# Side-chain swaps in a minibinder against integration host factor subunit alpha

A helical phenylalanine marks the binding site on the target, integration host factor subunit alpha, where it meets the first and third helices of an 82-residue minibinder. The target is part of a bacterial protein that bends DNA.

Target sequence: MTITKADISNMISNELGLSKKDTVKIVDLFFGEISTILQKGEDVKLSGFGNFVLTDKKPRPGRNPRTSELVMIDARRVVTFKASKKLKMRIKIYAGRKPQHIRNYNTK

Starting binder sequence: MPKWMKKNYSKSWKRLIMRSGKKIKKMIRKKGVSKKKMRRYVKKIEEMELLILVNSGGKSIEDAKLLILLTALQVVLEDMIQ

Predicted starting complex, target first:
């Protein structure tokens, strides 16, 4: 099962009893701010959790021919997540409790 | 000084928590959400993080965004529980 932005919004609304409309609005705001941070190519350090390290393939100029304004498109940006030692342990324990479809184990 | 401000987080992420986190804190305070409910929600956030990490390892841009969002919400709630 894939977690989505909508799943997070529903969880906030249902668990905290907050308006669904306001919750969707705030989650969208968060998501937009996060997207901006990642588009800048900035690594994201989350103490006790891990680091998101961005490895760039070449950013390409955007498509704004009217104004000559360059908008950088990072469609080829690769994210590497490096979990903290503590989080790696938690992932291992969680995976052992629920044998889920985990990609790439026992591959060719 | 909140505990999360002392931690080694990126500057942009701290700024995100200060701005957007204030909005969600205000909503939670207005609704009068109990600390017990907030602790339950933190547990659910942690399960979502683990599910994403087990499934994909946080390698896609979309999953990275979700993990960062969940972590931000967790920090906001934990700060309010203190």
């Amino acid at each position: 099962m894939t977690i989505t932005k909508a799943d997070i919004s529903n969880m906030i609304s249902n668990e905290l009893g907050l308006s669904k409309k306001d919750t969707v609005k705030i989650v969208d705001l968060f998501f937009g701010e996060i997207s901006t941070i990642l588009q800048k190519g900035e690594d994201v350090k989350l103490s006790g959790f891990g680091n998101f390290v961005l490895t760039d393939k070449k950013p390409r100029p955007g498509r704004n021919p009217r104004t000559s304004e360059l908008v950088m498109i990072d469609a080829r940006r690769v994210v590497t997540f490096k979990a903290s030692k503590k989080l790696k342990m938690r992932i291992k324990i969680y995976a052992g409790r629920k044998p889920q479809h985990i990609r790439n184990y026992n591959t060719k | 000084m909140p505990k999360w401000m002392k931690k080694n987080y990126s500057k942009s992420w701290k700024r995100l928590i200060m701005r957007s986190g204030k909005k969600i804190k205000k909503m939670i305070r207005k609704k009068g959400v109990s600390k017990k409910k907030m602790r339950r929600y933190v547990k659910k956030i942690e399960e979502m993080e683990l599910l994403i990490l087990v499934n994909s390892g946080g390698k896609s841009i979309e999953d990275a965004k979700l993990l960062i969002l969940l972590t931000a919400l967790q920090v906001v709630l934990e700060d309010m529980i203190q």

That phenylalanine, target F30, belongs to an extended nonpolar surface that includes I8, M11, L46, F49, F52 and I91. All structures and changes in binding described here are predictions, not measurements. Each design is made from the running best, initially the starting binder, and compared with it.

## L66S

Carrying L66S, the binder is predicted to bind about as well as the running best. In helix 3, leucine rests against target T4, K5 and F31, whereas serine hydrogen-bonds to the backbone of target I3. The new bond may offset the lost packing, but the swap is not kept.

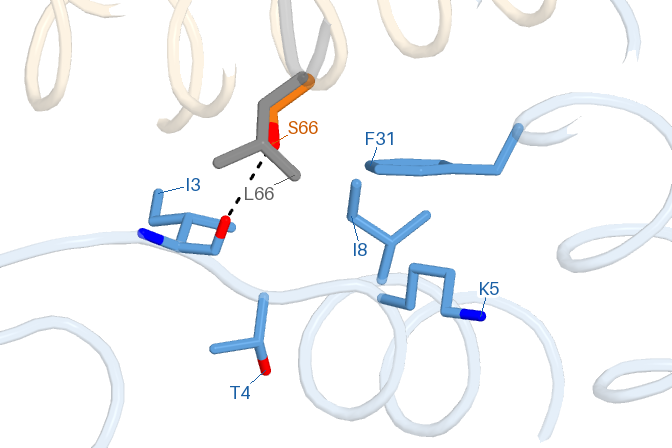
L66S with the old side chain in gray, the new one in orange, and target I3, T4, K5, I8 and F31 in blue. Throughout, dashed lines are the polar contacts of just the one model drawn; the text counts only contacts that most of the models share.

## I28A

For the I28A variant, the computed verdict is an equivalent binder. Shortening this helix 1 side chain gives up contact with target L16 and leaves only a glancing approach to target L18. The isoleucine contact appears dispensable, and the running best stands.

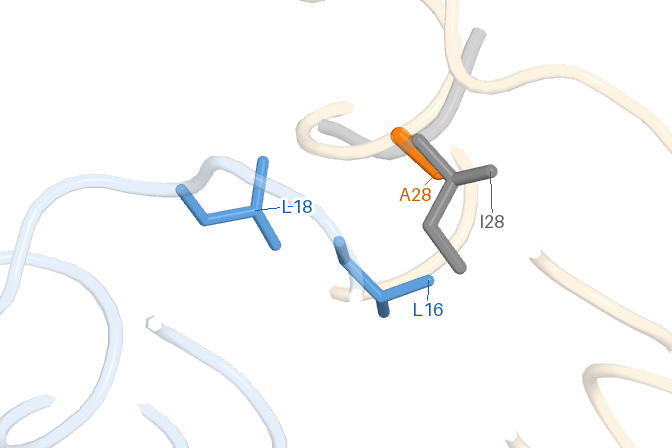
I28A beside target L16 and L18.

## I45E

Following I45E, the binder is predicted to bind far more weakly, and the swap is dropped. The helix 2 isoleucine lies against target M11. The variant cannot be placed reliably on the target, so its contacts are unknown, although a charge on this nonpolar surface is plausibly costly.

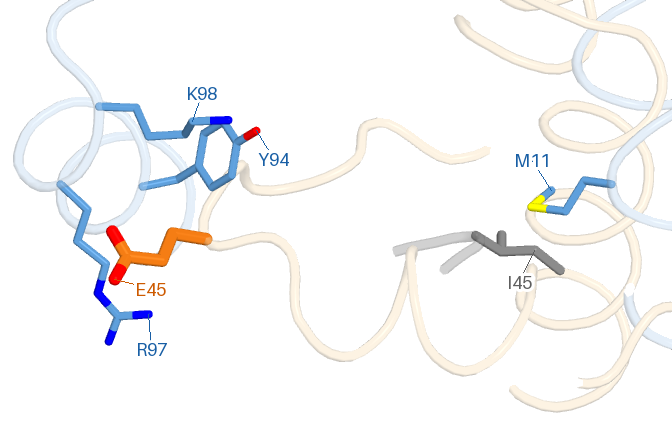
I45E laid onto the earlier design's pose, with target M11, Y94, R97 and K98.

## Y41A/L51D

According to the model, Y41A/L51D probably boosts affinity by a large margin. Both positions lie in helix 2. Alanine retains the tyrosine's contacts with target E15 and L16, while position 51 leaves target I3 to lie against target Y94 and hydrogen-bond with it.

Elsewhere, binder L69 gains target V27, binder R19 loses its salt bridge to target E33, and binder L53 loses target F49. The new hydrogen bond or the reduced bulk at position 41 could account for the gain, but neither swap is tested alone. This design becomes the running best.

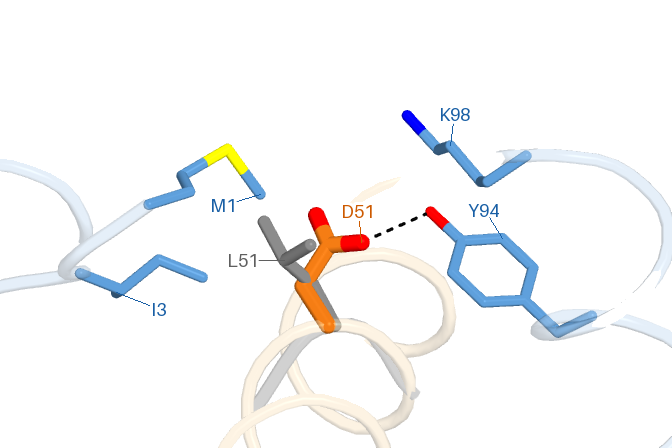
L51D with target M1, I3, Y94 and K98.

## M38S/L53E

M38S/L53E weakens predicted binding and is not kept. In helix 2, position 38 only grazes target L16 with either side chain. Binder L53 sits among target F81, L87 and I91, and glutamate loses the L87 contact. A carboxylate is probably ill suited to this hydrophobic cluster, though the effects of the two swaps are not separated.

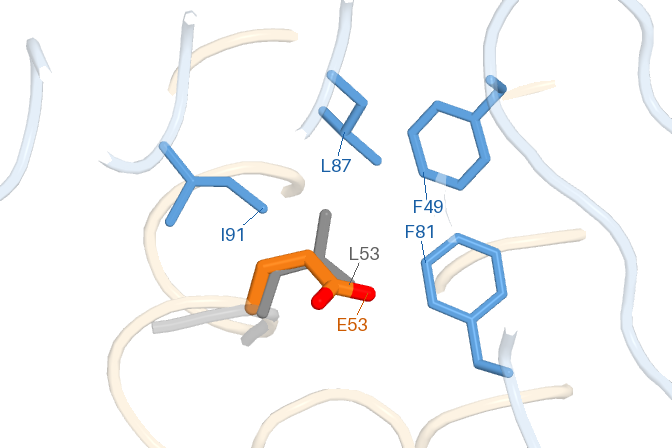
L53E among target F49, F81, L87 and I91.

## I45Y

The expected consequence of I45Y is weakened binding, so isoleucine stays. Tyrosine retains target M11, reaches target I8 and I12, and hydrogen-bonds to the I8 backbone. However, binder I61, L69 and T71 lose target R77, V27 and F49, respectively, perhaps because the ring displaces helix 3. Together with I45E, this suggests that the position favors a moderately sized nonpolar residue.

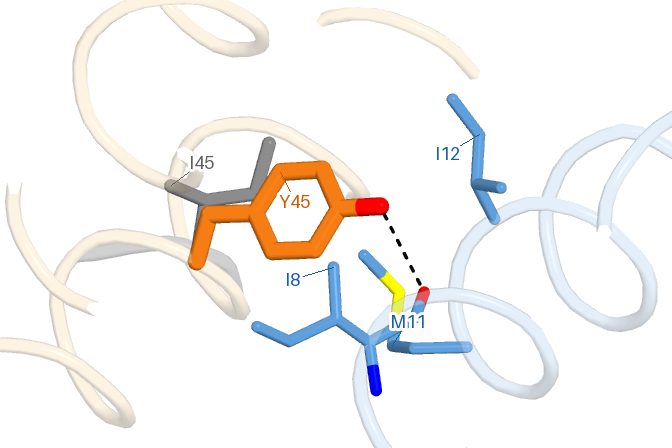
I45Y beside target I8, M11 and I12.

## L16R

With L16R, modelled binding is essentially unchanged from the running best. The helix 1 leucine touches target F30, E33 and I34. Arginine lies along target E33 and I37 and forms a salt bridge with E33, but also approaches the like charge of target K40. These effects may cancel, and the swap is not kept.

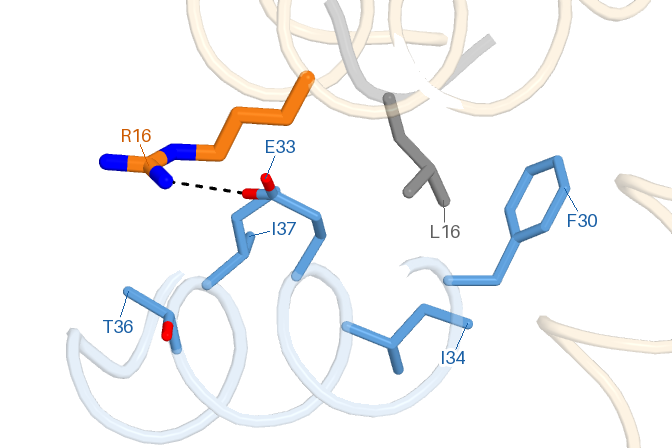
Binder L16R with target F30, E33, I34 and I37.

## L50K/G58S

The L50K/G58S variant is predicted to be an impaired binder and is set aside. In helix 2, L50 contacts target R90, I91 and Y94, of which lysine retains only Y94. Neighboring binder D51 also loses its hydrogen bond and packing with target Y94. Loop position 58 stays at the fringe of target V79 and F81. Disruption around Y94 is a plausible cause, but the serine may contribute.

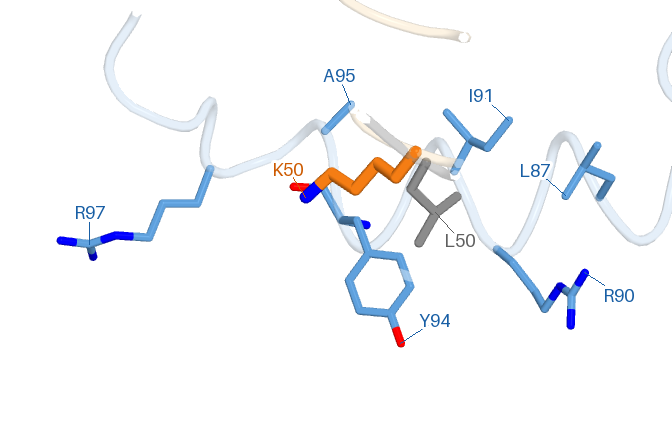
L50K with target L87, R90, I91 and Y94.

## G21L/I24M

After G21L/I24M, the binder is expected to bind about as strongly as before. In helix 1, G21 lies just within reach of target F30, and leucine finds no stable partner. At position 24, methionine keeps target I26 but loses F30. Binder R19 regains its salt bridge with target E33, possibly in compensation. Neither swap is kept.

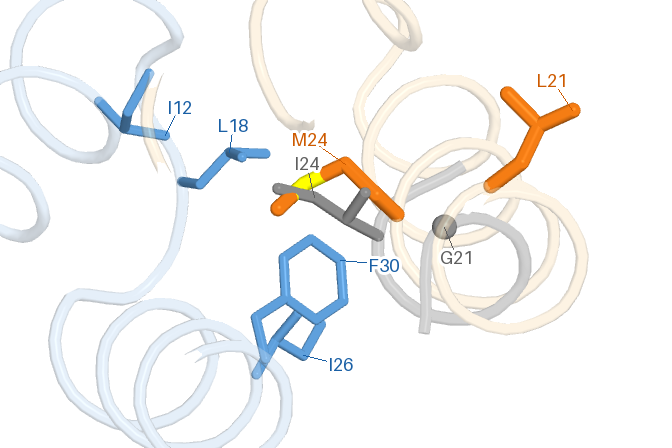
G21L/I24M with target I12, L18, I26 and F30.

## Y9Q/L16V

The model suggests that Y9Q/L16V does not alter affinity, and the running best stands. In the loop before helix 1, glutamine retains target L46 but gives up the tyrosine's packing and backbone hydrogen bond with target S47. Valine keeps target F30 and E33 and exchanges I34 for I37, so a smaller nonpolar residue seems adequate here.

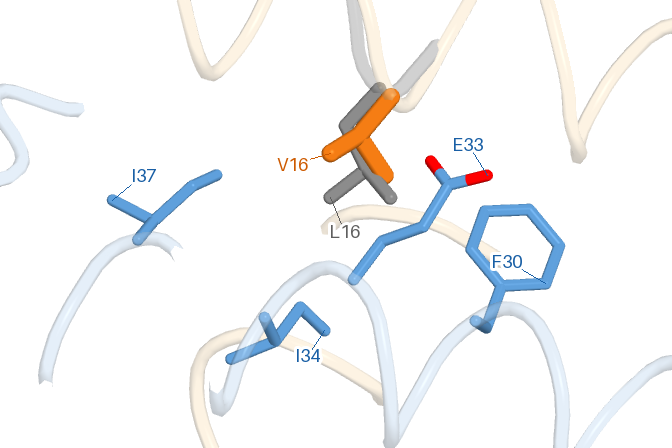
Binder L16V with target F30, E33, I34 and I37.

## L16I/A64E

L16I/A64E weakens computed binding and is dropped. Isoleucine keeps target F30 and I34 and trades E33 for I37. In helix 3, A64 rests against target F52 and V79, and glutamate extends to F81 as well. Charge in this nonpolar patch is a plausible liability, especially as binder position 16 tolerates other residues, but A64E is not tested alone.

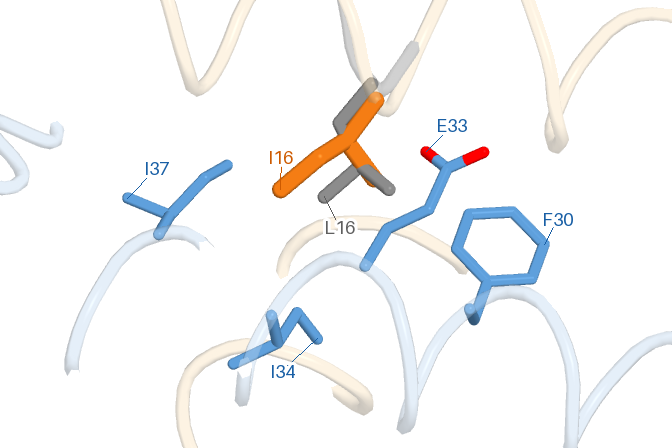
Binder L16I with target F30, E33, I34 and I37.

## S12L

The predicted result of S12L is preserved binding. Both residues touch target I37 from helix 1, but leucine cannot make the serine's hydrogen bond to target E42. That bond seems nonessential, and the swap is not adopted.

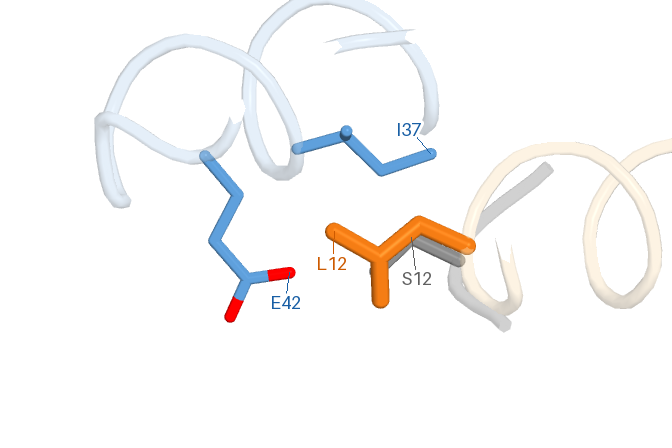
S12L beside target I37 and E42.

## I68V

Carrying I68V, the binder roughly matches the running best in predicted binding. The shorter helix 3 side chain holds target I34 and F52 but no longer reaches L38 or V44. Gains elsewhere, including a backbone hydrogen bond between binder N8 and target S47, may compensate. Isoleucine stays.

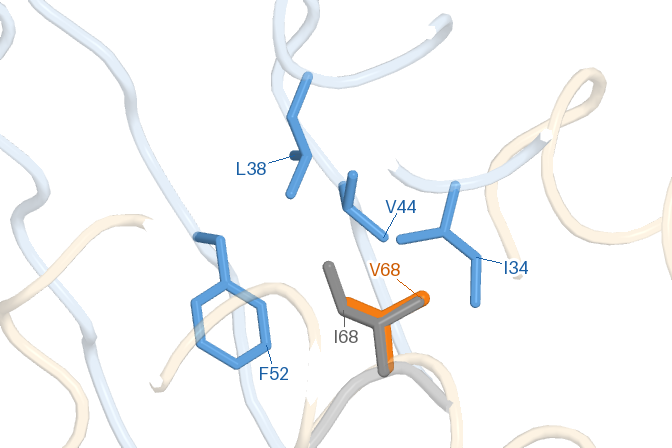
I68V among target I34, L38, V44 and F52.

## W13F

For W13F, the computed verdict is an improved binder. Either ring lies against target L46 from helix 1, so the direct contact does not explain the gain. The smaller ring may let the adjacent loop settle, as binder N8 gains a backbone hydrogen bond with target S47. Binder R19 also meets target E33, and binder E47 forms a salt bridge with target R103. The swap joins Y41A/L51D in the running best.

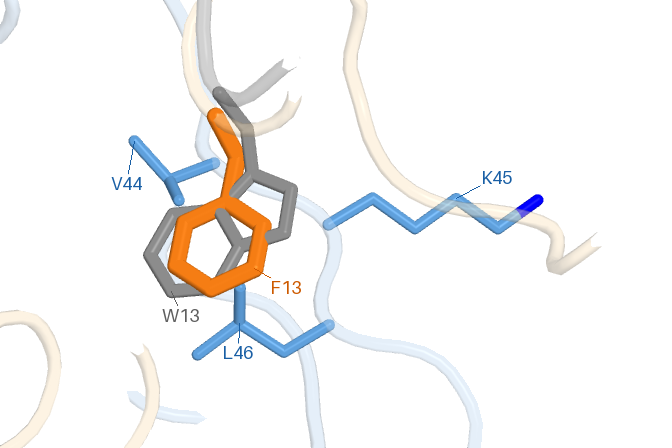
W13F beside target V44, K45 and L46.

## K23R

Following K23R, modelled binding is about as strong as before. Arginine preserves the charge and the contact from helix 1 to target L29, and adds target I26. The salt bridge between binder E47 and target R103 is lost. The swap is not kept.

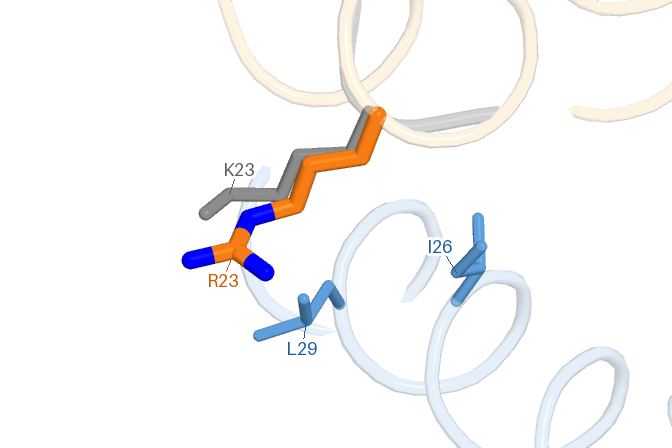
K23R beside target I26 and L29.

## E47Q

By prediction, E47Q probably does not alter affinity, and it is not adopted. The helix 2 glutamate pairs with target R103, whereas neutral glutamine only brushes target Y94. This salt bridge therefore appears to add little and is unlikely to explain the benefit of W13F.

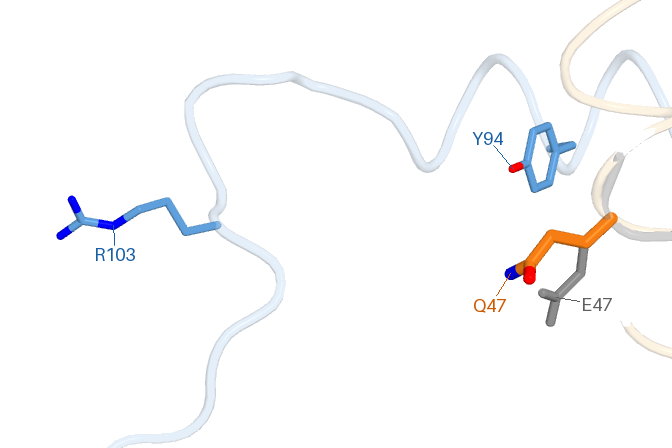
E47Q with target Y94 and R103.

## T71K/L73I

T71K/L73I leaves predicted binding much as it is. In helix 3, lysine keeps the threonine's contact with target L46 and adds F49, presumably through its aliphatic stem. Isoleucine meets target I12 and F30 just as leucine does. Neither swap is carried forward.

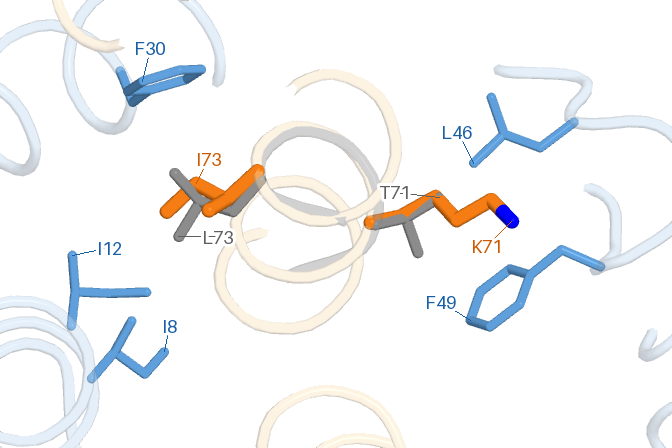
T71K/L73I with target I8, I12, F30, L46 and F49.

## K44Y

The modelled consequence of K44Y is preserved binding. Tyrosine maintains the helix 2 contacts with target M11 and E15 without the lysine's salt bridge to E15, which suggests that packing is sufficient here. The running best stands.

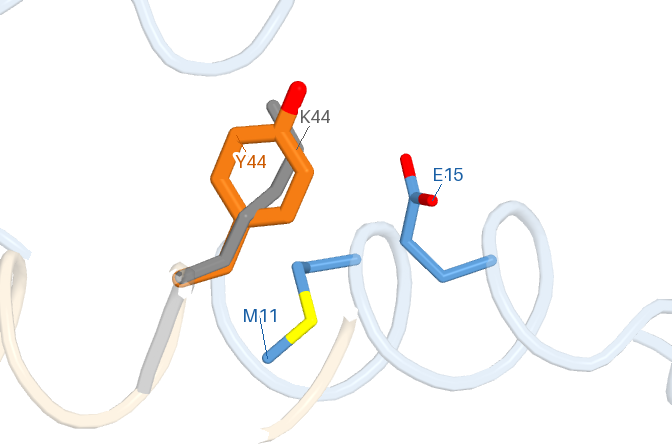
K44Y beside target M11 and E15.

## W13F/Y41A/L51D

The best design overall carries W13F/Y41A/L51D. It is predicted to bind far better than the starting binder, and its interface is modelled with confidence.

Final binder sequence: MPKWMKKNYSKSFKRLIMRSGKKIKKMIRKKGVSKKKMRRAVKKIEEMELDILVNSGGKSIEDAKLLILLTALQVVLEDMIQ

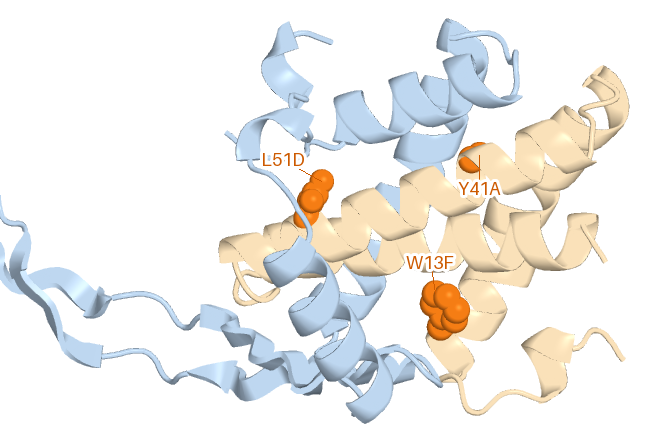
The final complex, with the target in pale blue, the binder in pale orange and the W13F/Y41A/L51D side chains as orange spheres.

The predictions favor a binder that covers the target's nonpolar surface with nonpolar side chains of modest size. In helix 2, this means I45 against target M11, L50 against target R90, I91 and Y94, and L53 among target F49, F81, L87 and I91. In helix 3, small A64 faces target F52 and V79, while I68, L69 and L73 extend the packing across target I34 and F30. In helix 1, phenylalanine at position 13 is preferred to tryptophan against target L46.

They also favor, as a pair, alanine at binder position 41 and aspartate at 51. In the final model, that aspartate hydrogen-bonds to target Y94 and Y105 and forms a salt bridge with target R103. Polar contacts from binder positions 12, 44 and 47 appear replaceable, and positions 16, 23, 28, 66 and 68 tolerate some change.

The predictions argue most clearly against glutamate at binder position 45, and also against a bulky aromatic there. Charges at positions 50, 53 and 64 are likewise best avoided, although that evidence comes only from paired swaps.